Student: The site on this target, a LysR-type helix-turn-helix domain protein from Lactobacillus, features a tyrosine on a helix, with glutamates nearby. How does a nanobody engage it?

The target is: MNDPDIMLNYLETLLKESNFTRAAEHLYISQPYLTQLIKRVEKKLGTTIINRDKVPFTLTESGQIYYQYLEC

The starting nanobody is: QVQLVESGGGLVQAGGSLRLSCAASGSIFSIESMGWYRQAPGKQREVVATSYSDGRTKYADSVKGRFTISRDNDKNTVDLQMNNLKPEDTADYYCRALVELADGTFGLYWGQGTQVTVSS

The two are predicted to dock like this:
């Protein structure tokens, strides 16, 4: 579950769909699992990574740093 | 908000060349990265090439020496020059950009894709 390629796919799918339920459907996982996975990342980082104030969802500054970390 | 539009796909003989282009428009403060990924039927997507705001580029091993990414920051465009094309390069090619928005957050955007078919 800590595979960067898997996390990158989950995060990109979530941003593309801008909807947790649709993203989870595309990823063939449950929506509660995806939500908890994002919450665990945010807890470890001490900050939010997804801005949900508007659709489409965006990354916070910390979120884009995390995203680029996953890419390396 | 932000749209990406690709062009340049088509049918080409093996050994030939194509140039893909992608333009970003909309509410853009800056572009952190722009690049290309591809997906062939029944395969996982592959990141082909990325150009970063600091001038770094990254290529998939399968395309190094054959493909060249170039970026025009004034026009918010990225081009992919694809030389010595092979049948295994056949795929849908998608532009992708990580864009800083005016509110200080970052959007991830994809184009609709352009098909590249390389015949033997």
């Amino acid at each position: 579950m800590n595979d960067p390629d898997i996390m990158l796919n989950y995060l990109e799918t979530l941003l593309k769909e801008s909807n947790f339920t649709r993203a989870a459907e595309h990823l063939y996982i449950s929506q509660p699992y995806l939500t908890q996975l994002i919450k665990r990342v945010e807890k470890k980082l001490g900050t939010t990574i997804i801005n949900r104030d508007k659709v489409p969802f965006t990354l916070t500054e910390s979120g884009q740093i995390y995203y680029q970390y996953l890419e390396c | 908000q932000v749209q990406l539009v690709e062009s340049g796909g088509g049918l080409v003989q093996a050994g030939g060349s194509l140039r893909l282009s992608c333009a970003a428009s909309g509410s853009i403060f800056s572009i952190e990265s722009m690049g290309w990924y591809r997906q062939a039927p029944g395969k996982q997507r592959e990141v082909v090439a990325t150009s970063y705001s600091d001038g770094r580029t990254k290529y998939a091993d399968s395309v190094k020496g054959r493909f060249t990414i170039s970026r025009d920051n004034d026009k918010n465009t990225v081009d992919l020059q694809m030389n010595n094309l092979k049948p295994e390069d056949t795929a849908d090619y998608y532009c992708r950009a990580l864009v800083e928005l005016a509110d200080g957050t970052f959007g991830l955007y994809w184009g609709q894709g352009t098909q590249v078919t390389v015949s033997s």

Tutor: All structures and binding outcomes here are computed, not measured. Numbering runs sequentially along each chain, with no antibody scheme. That tyrosine is target Y67. Binder R96, in CDR3, hydrogen-bonds to it and forms salt bridges with target E12 and E71. Each trial swaps binder residues in the template, our best design so far.

Student: Binder Y52 in CDR2 grazes target Q68 and E71. In CDR3, L98 and L108 pack on target Y67, L108 also on E12 and L15. Does Y52F+L98F+L108F improve binding?

Tutor: No, a predicted regression. The nanobody shifts pose, with F98 and F108 against target L45 and I65. The larger rings may not fit beside Y67.

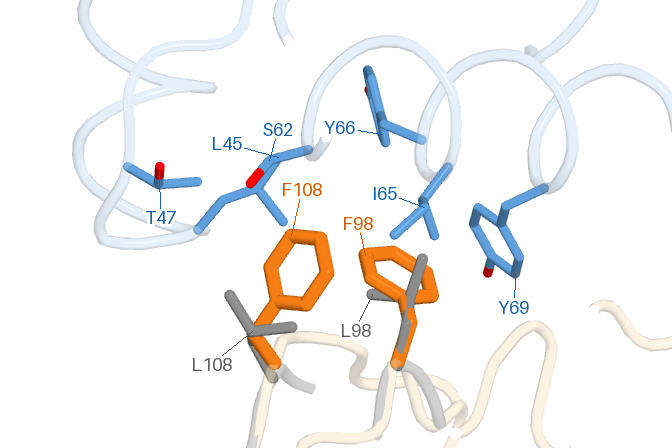
L98F and L108F near target L45 and I65, with the old binder laid onto the new pose, old side chains gray, new ones orange and target residues blue. These views use one predicted model apiece and draw its polar contacts as dashes; a bond that most other predictions lack is treated as absent in the text.

Student: Binder F106 in CDR3 pairs backbones with target L59 and packs on E61 and Q64, while R96 bridges the glutamates. Gain, loss or no change from R96N+F106L?

Tutor: A large predicted loss, with no reliable pose. Asparagine cannot make those salt bridges, and leucine offers less surface, so either could be responsible.

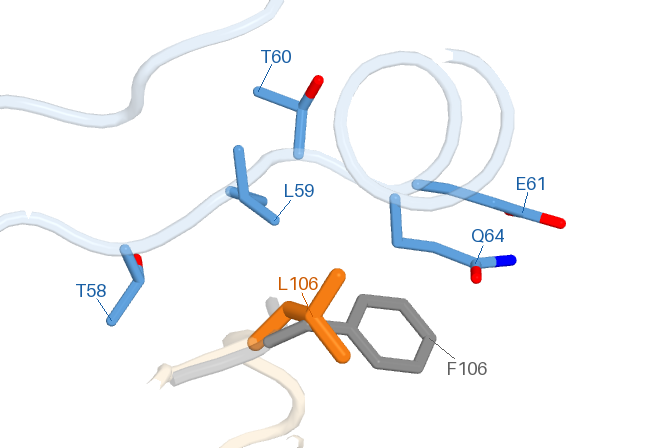
F106L near target L59, E61 and Q64, laid onto the template's pose.

Student: Binder E32 in CDR1 hydrogen-bonds to target Q68, and K58 in CDR2 to the E71 backbone. With F106 still alongside target L59, does E32N+K58M+F106Y leave binding intact?

Tutor: Yes, and it is predicted to improve it, so this becomes the template. Y106 keeps the backbone pairing, packs on target T60 too and hydrogen-bonds to E61. N32 bonds to Q64 and Q68, while M58 only brushes E71. The added hydrogen bonds may help, but the swaps share the credit.

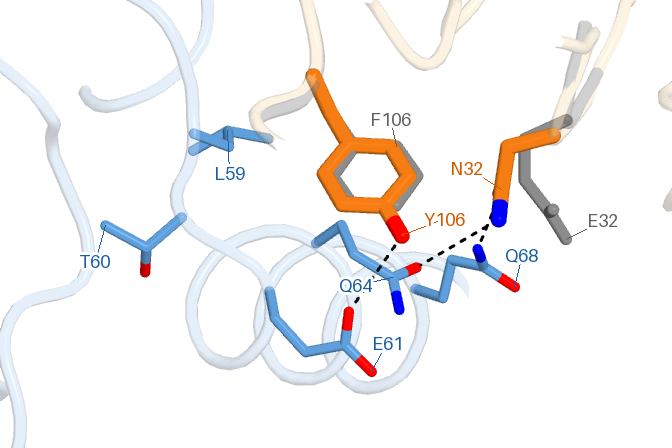
F106Y and E32N with target L59, E61, Q64 and Q68.

Student: Binder Y52 now packs on target Q68 and bonds to E71. L98 only skims the Y67 helix, and L101 in CDR3 grazes target T58. True or false: Y52G+L98F+L101I strengthens binding.

Tutor: False; predicted binding gets much weaker, and no dependable pose emerges. Glycine removes the ring against Q68, and F98 may crowd the helix.

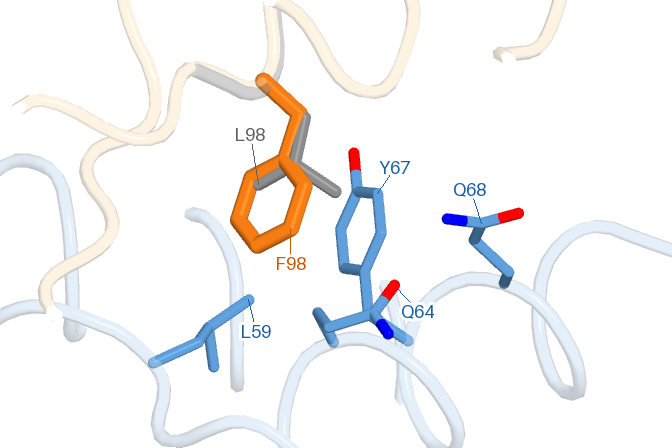
L98F near target Q64, Y67 and Q68, laid onto the template's pose.

Student: Binder N32 bonds to target Q64 and Q68, G107 in CDR3 grazes T58, and L108 covers E12, L15 and Y67. N32D+G107Q+L108V: good idea or bad idea?

Tutor: Bad idea in the model; binding drops sharply and the pose is uncertain. Aspartate brings negative charge toward an acidic face, and valine may fall short of Y67.

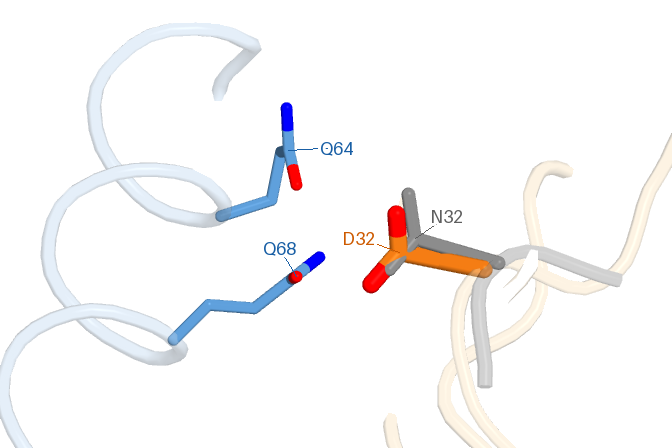
N32D near target Q64 and Q68, laid onto the template's pose.

Student: Binder Y52 rests on target Q68, Y106 on E61 and Q64, and L108 on Y67. Is Y52D+Y106R+L108F an improvement?

Tutor: No, a large predicted regression, without a credible pose. Two packing rings become charged side chains, and D52 could be repelled by target E71.

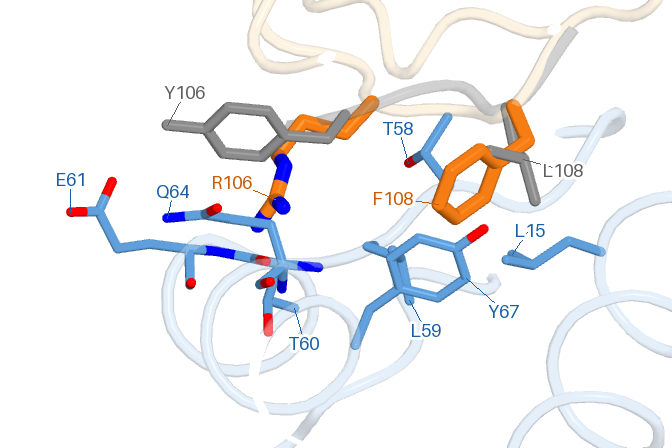
Y106R and L108F near target L15, E61 and Y67, laid onto the template's pose.

Student: Binder L98 lightly touches the Y67 helix, and Y106 bonds to target E61. Gain, loss or no change from L98F+Y106F?

Tutor: A heavy predicted loss, with no trustworthy pose. The starting design held a pose with F106, so I suspect the extra bulk at 98, perhaps compounded by the missing hydroxyl.

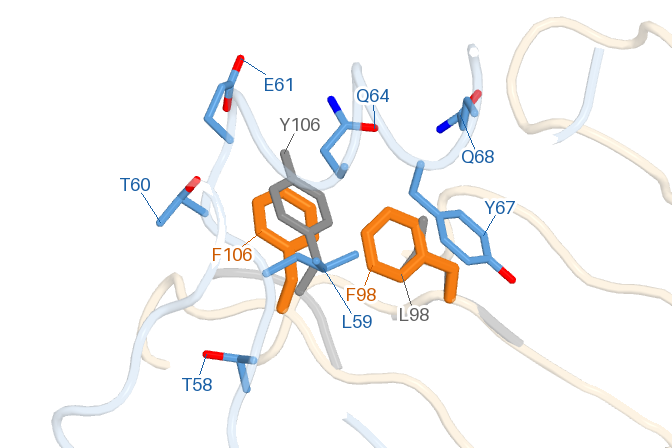
Y106F and L98F near target E61, Q64 and Y67, laid onto the template's pose.

Student: Binder N32 and Y52 both contact target Q68, and L108 lies against Y67. Does N32Q+Y52N+L108M leave binding intact?

Tutor: No, it severely impairs predicted binding, leaving the placement unresolved. Losing the ring at 52 is one possible cause; the longer side chains at 32 and 108 are others.

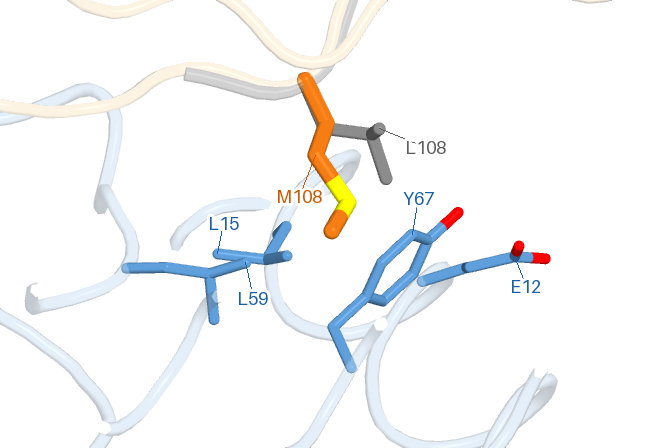
L108M near target E12, L15 and Y67, laid onto the template's pose.

Student: Binder Y52 touches target Q68 and E71, while E100 in CDR3 has no steady partner. True or false: Y52F+E100R strengthens binding.

Tutor: True, predicted binding improves, and this is the new template. F52 still packs on Q68, and binder T50 takes over bonding to E71, though N32 loses its Q68 bond. R100 makes no steady contact. Its charge may suit the acidic surface, but the contacts don't settle the reason.

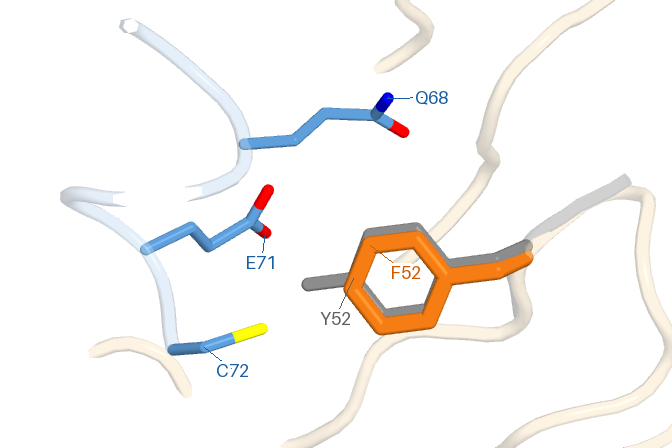
Y52F with target Q68, E71 and C72.

Student: Binder R96 holds target E12, E71 and Y67, and G107 just reaches T58. R96K+G107L: good idea or bad idea?

Tutor: Good idea; predicted affinity rises, and both swaps join the template. Lysine keeps the salt bridges and the Y67 bond, while L107 packs on target loop residues P56 and T58. That packing may outweigh the contacts lost, including binder L108 with target L15 and N32 with Q64.

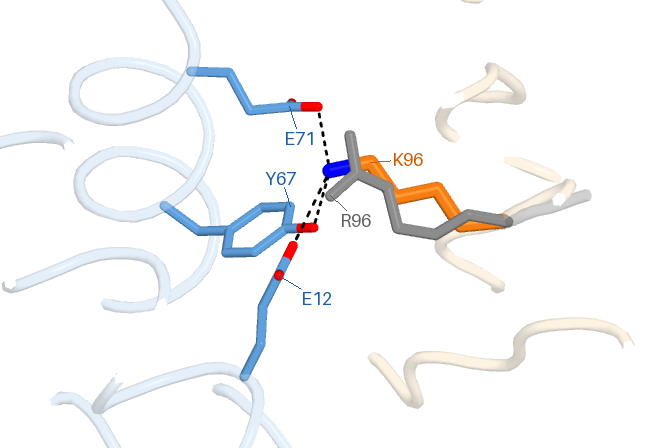
R96K with target E12, Y67 and E71.

Student: Binder Y106 bonds to target E61, and L108 packs on E12 and Y67. Does Y106F+L108F improve binding?

Tutor: No, a large predicted regression. F106 keeps the backbone pairing but loses the E61 bond. F108 reaches target L15 and binder R100 bridges to E61, yet L107 leaves target P56 and framework W110 leaves target K16. The new contacts apparently fail to compensate.

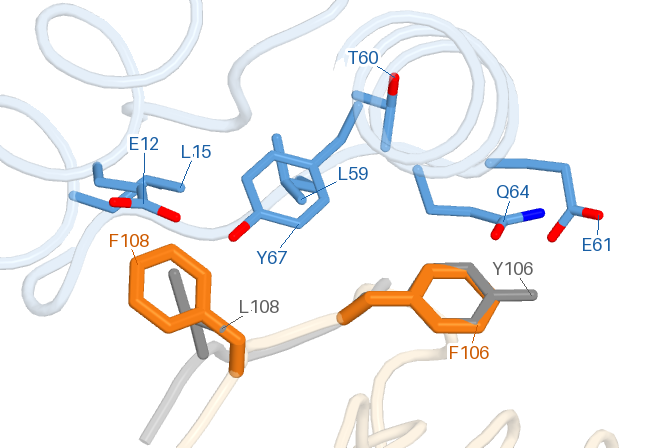
Y106F and L108F with target L15, L59, E61 and Y67.

Student: Binder K96 bridges target E12 and E71, and L98 skims the Y67 helix. Gain, loss or no change from K96R+L98D?

Tutor: A large predicted loss, with no convincing pose. Earlier templates carried R96, so suspicion falls on D98, a charge that may be partly buried near Y67.

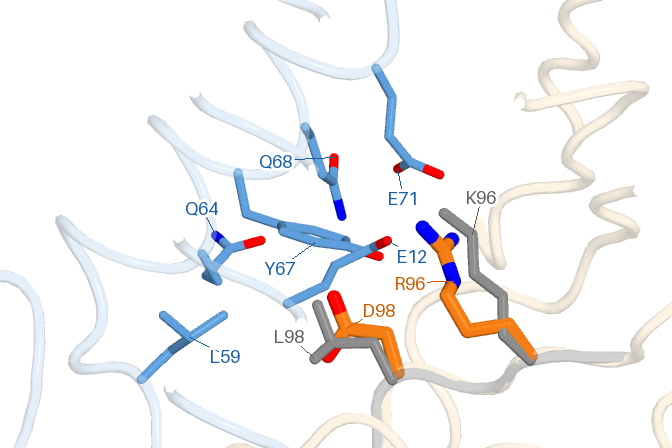
K96R and L98D near target E12, Y67 and E71, laid onto the template's pose.

Student: Binder Y106 lies along target L59 to E61, L107 on P56 and T58, and L108 on Y67. Does Y106R+L107Y+L108V leave binding intact?

Tutor: No, predicted binding suffers badly and the pose is unreliable. Reshaping three consecutive side chains probably spoils the fit of CDR3.

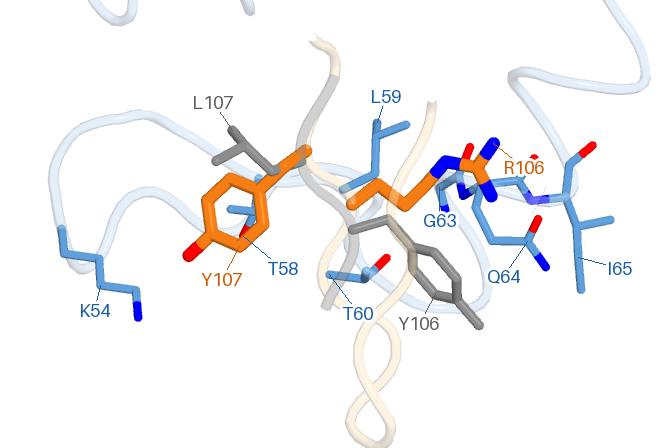
Y106R and L107Y near target T58, L59 and Q64, laid onto the template's pose.

Student: Binder K96 pairs with the target glutamates, L98 brushes Y67, and L107 rests on P56 and T58. True or false: K96I+L98Y+L107I strengthens binding.

Tutor: False; it is predicted to be far weaker, with no settled pose. Isoleucine at 96 cannot balance the glutamates' charge, and Y98 may be too bulky.

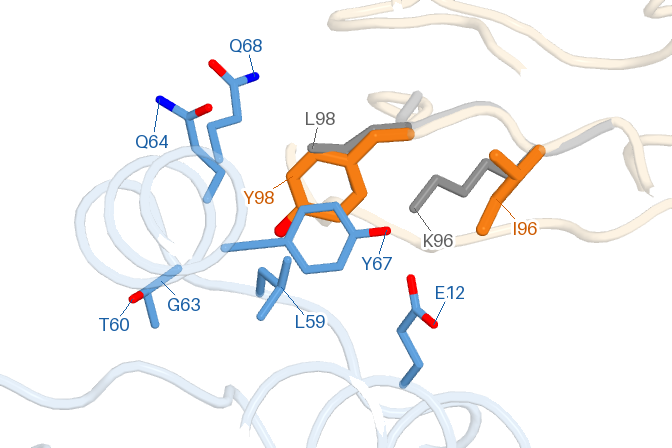
L98Y and K96I near target E12, Q64 and Y67, laid onto the template's pose.

Student: Binder T50 in CDR2 hydrogen-bonds to target E71, and Y106 to E61. T50V+Y106F: good idea or bad idea?

Tutor: Bad idea; predicted binding falls steeply. Each swap removes a hydroxyl and its bond, and binder K96 also loses target E12 and Y67. Binder Y37 and R100 pick up E71 and E61, respectively, but that seems insufficient.

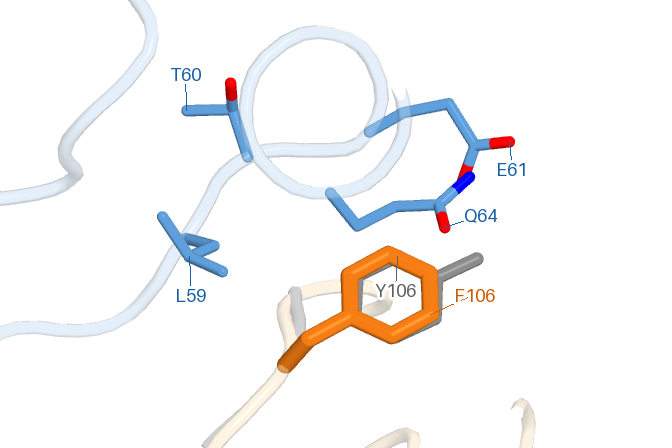
Y106F with target L59, T60, E61 and Q64.

Student: Binder F52 packs on target Q68, Y106 on E61 and Q64, and L108 on E12 and Y67. Is F52G+Y106A+L108G an improvement?

Tutor: No, a large predicted regression, with no reliable placement. Stripping these side chains probably removes too much packing surface.

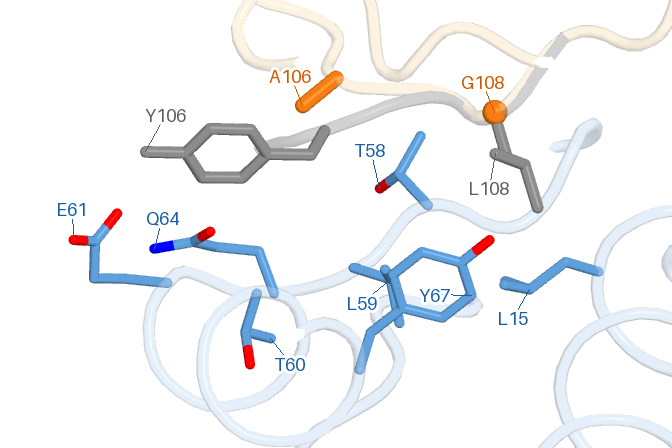
Y106A and L108G near target L15, E61 and Y67, laid onto the template's pose.

Student: Which design comes out best?

Tutor: The one carrying E32N+Y52F+K58M+R96K+E100R+F106Y+G107L. It is predicted to bind far better than the start, with a confidently modelled interface.

Its sequence is: QVQLVESGGGLVQAGGSLRLSCAASGSIFSINSMGWYRQAPGKQREVVATSFSDGRTMYADSVKGRFTISRDNDKNTVDLQMNNLKPEDTADYYCKALVRLADGTYLLYWGQGTQVTVSS

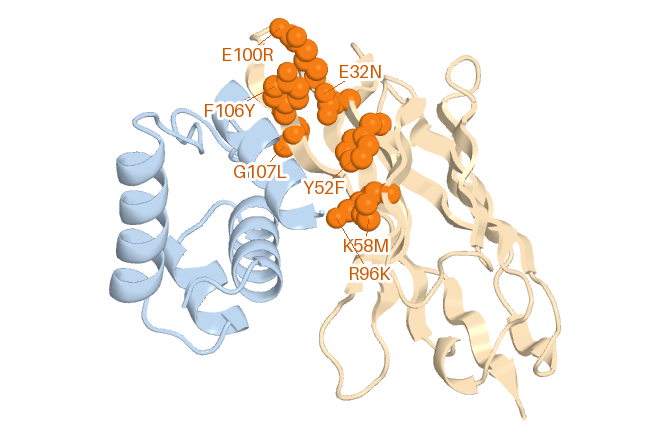
The final complex, target pale blue and binder pale orange, with side chains that differ from the start as orange spheres.

Student: So what does this target want from a binder?

Tutor: The predictions favor a positive side chain at binder 96, between target E12 and E71 and bonded to Y67, with framework R45 also pairing with E12. They favor tyrosine at 106, pairing backbones with target L59 and bonding to E61. Around it, T105 bonds to target T58, L107 packs on P56 and T58, L108 on Y67, and W110 on K16. Target Q68 suits an aromatic ring at binder 52 and an amide at 32, while E71 suits the hydroxyl of T50.

Because swaps came in groups, no single one is proven responsible. Still, the predictions favor keeping leucine at 98 and 108, and avoiding new acidic residues at the interface, a neutral residue at 96, or the loss of the ring at 52 or the hydroxyl at 106.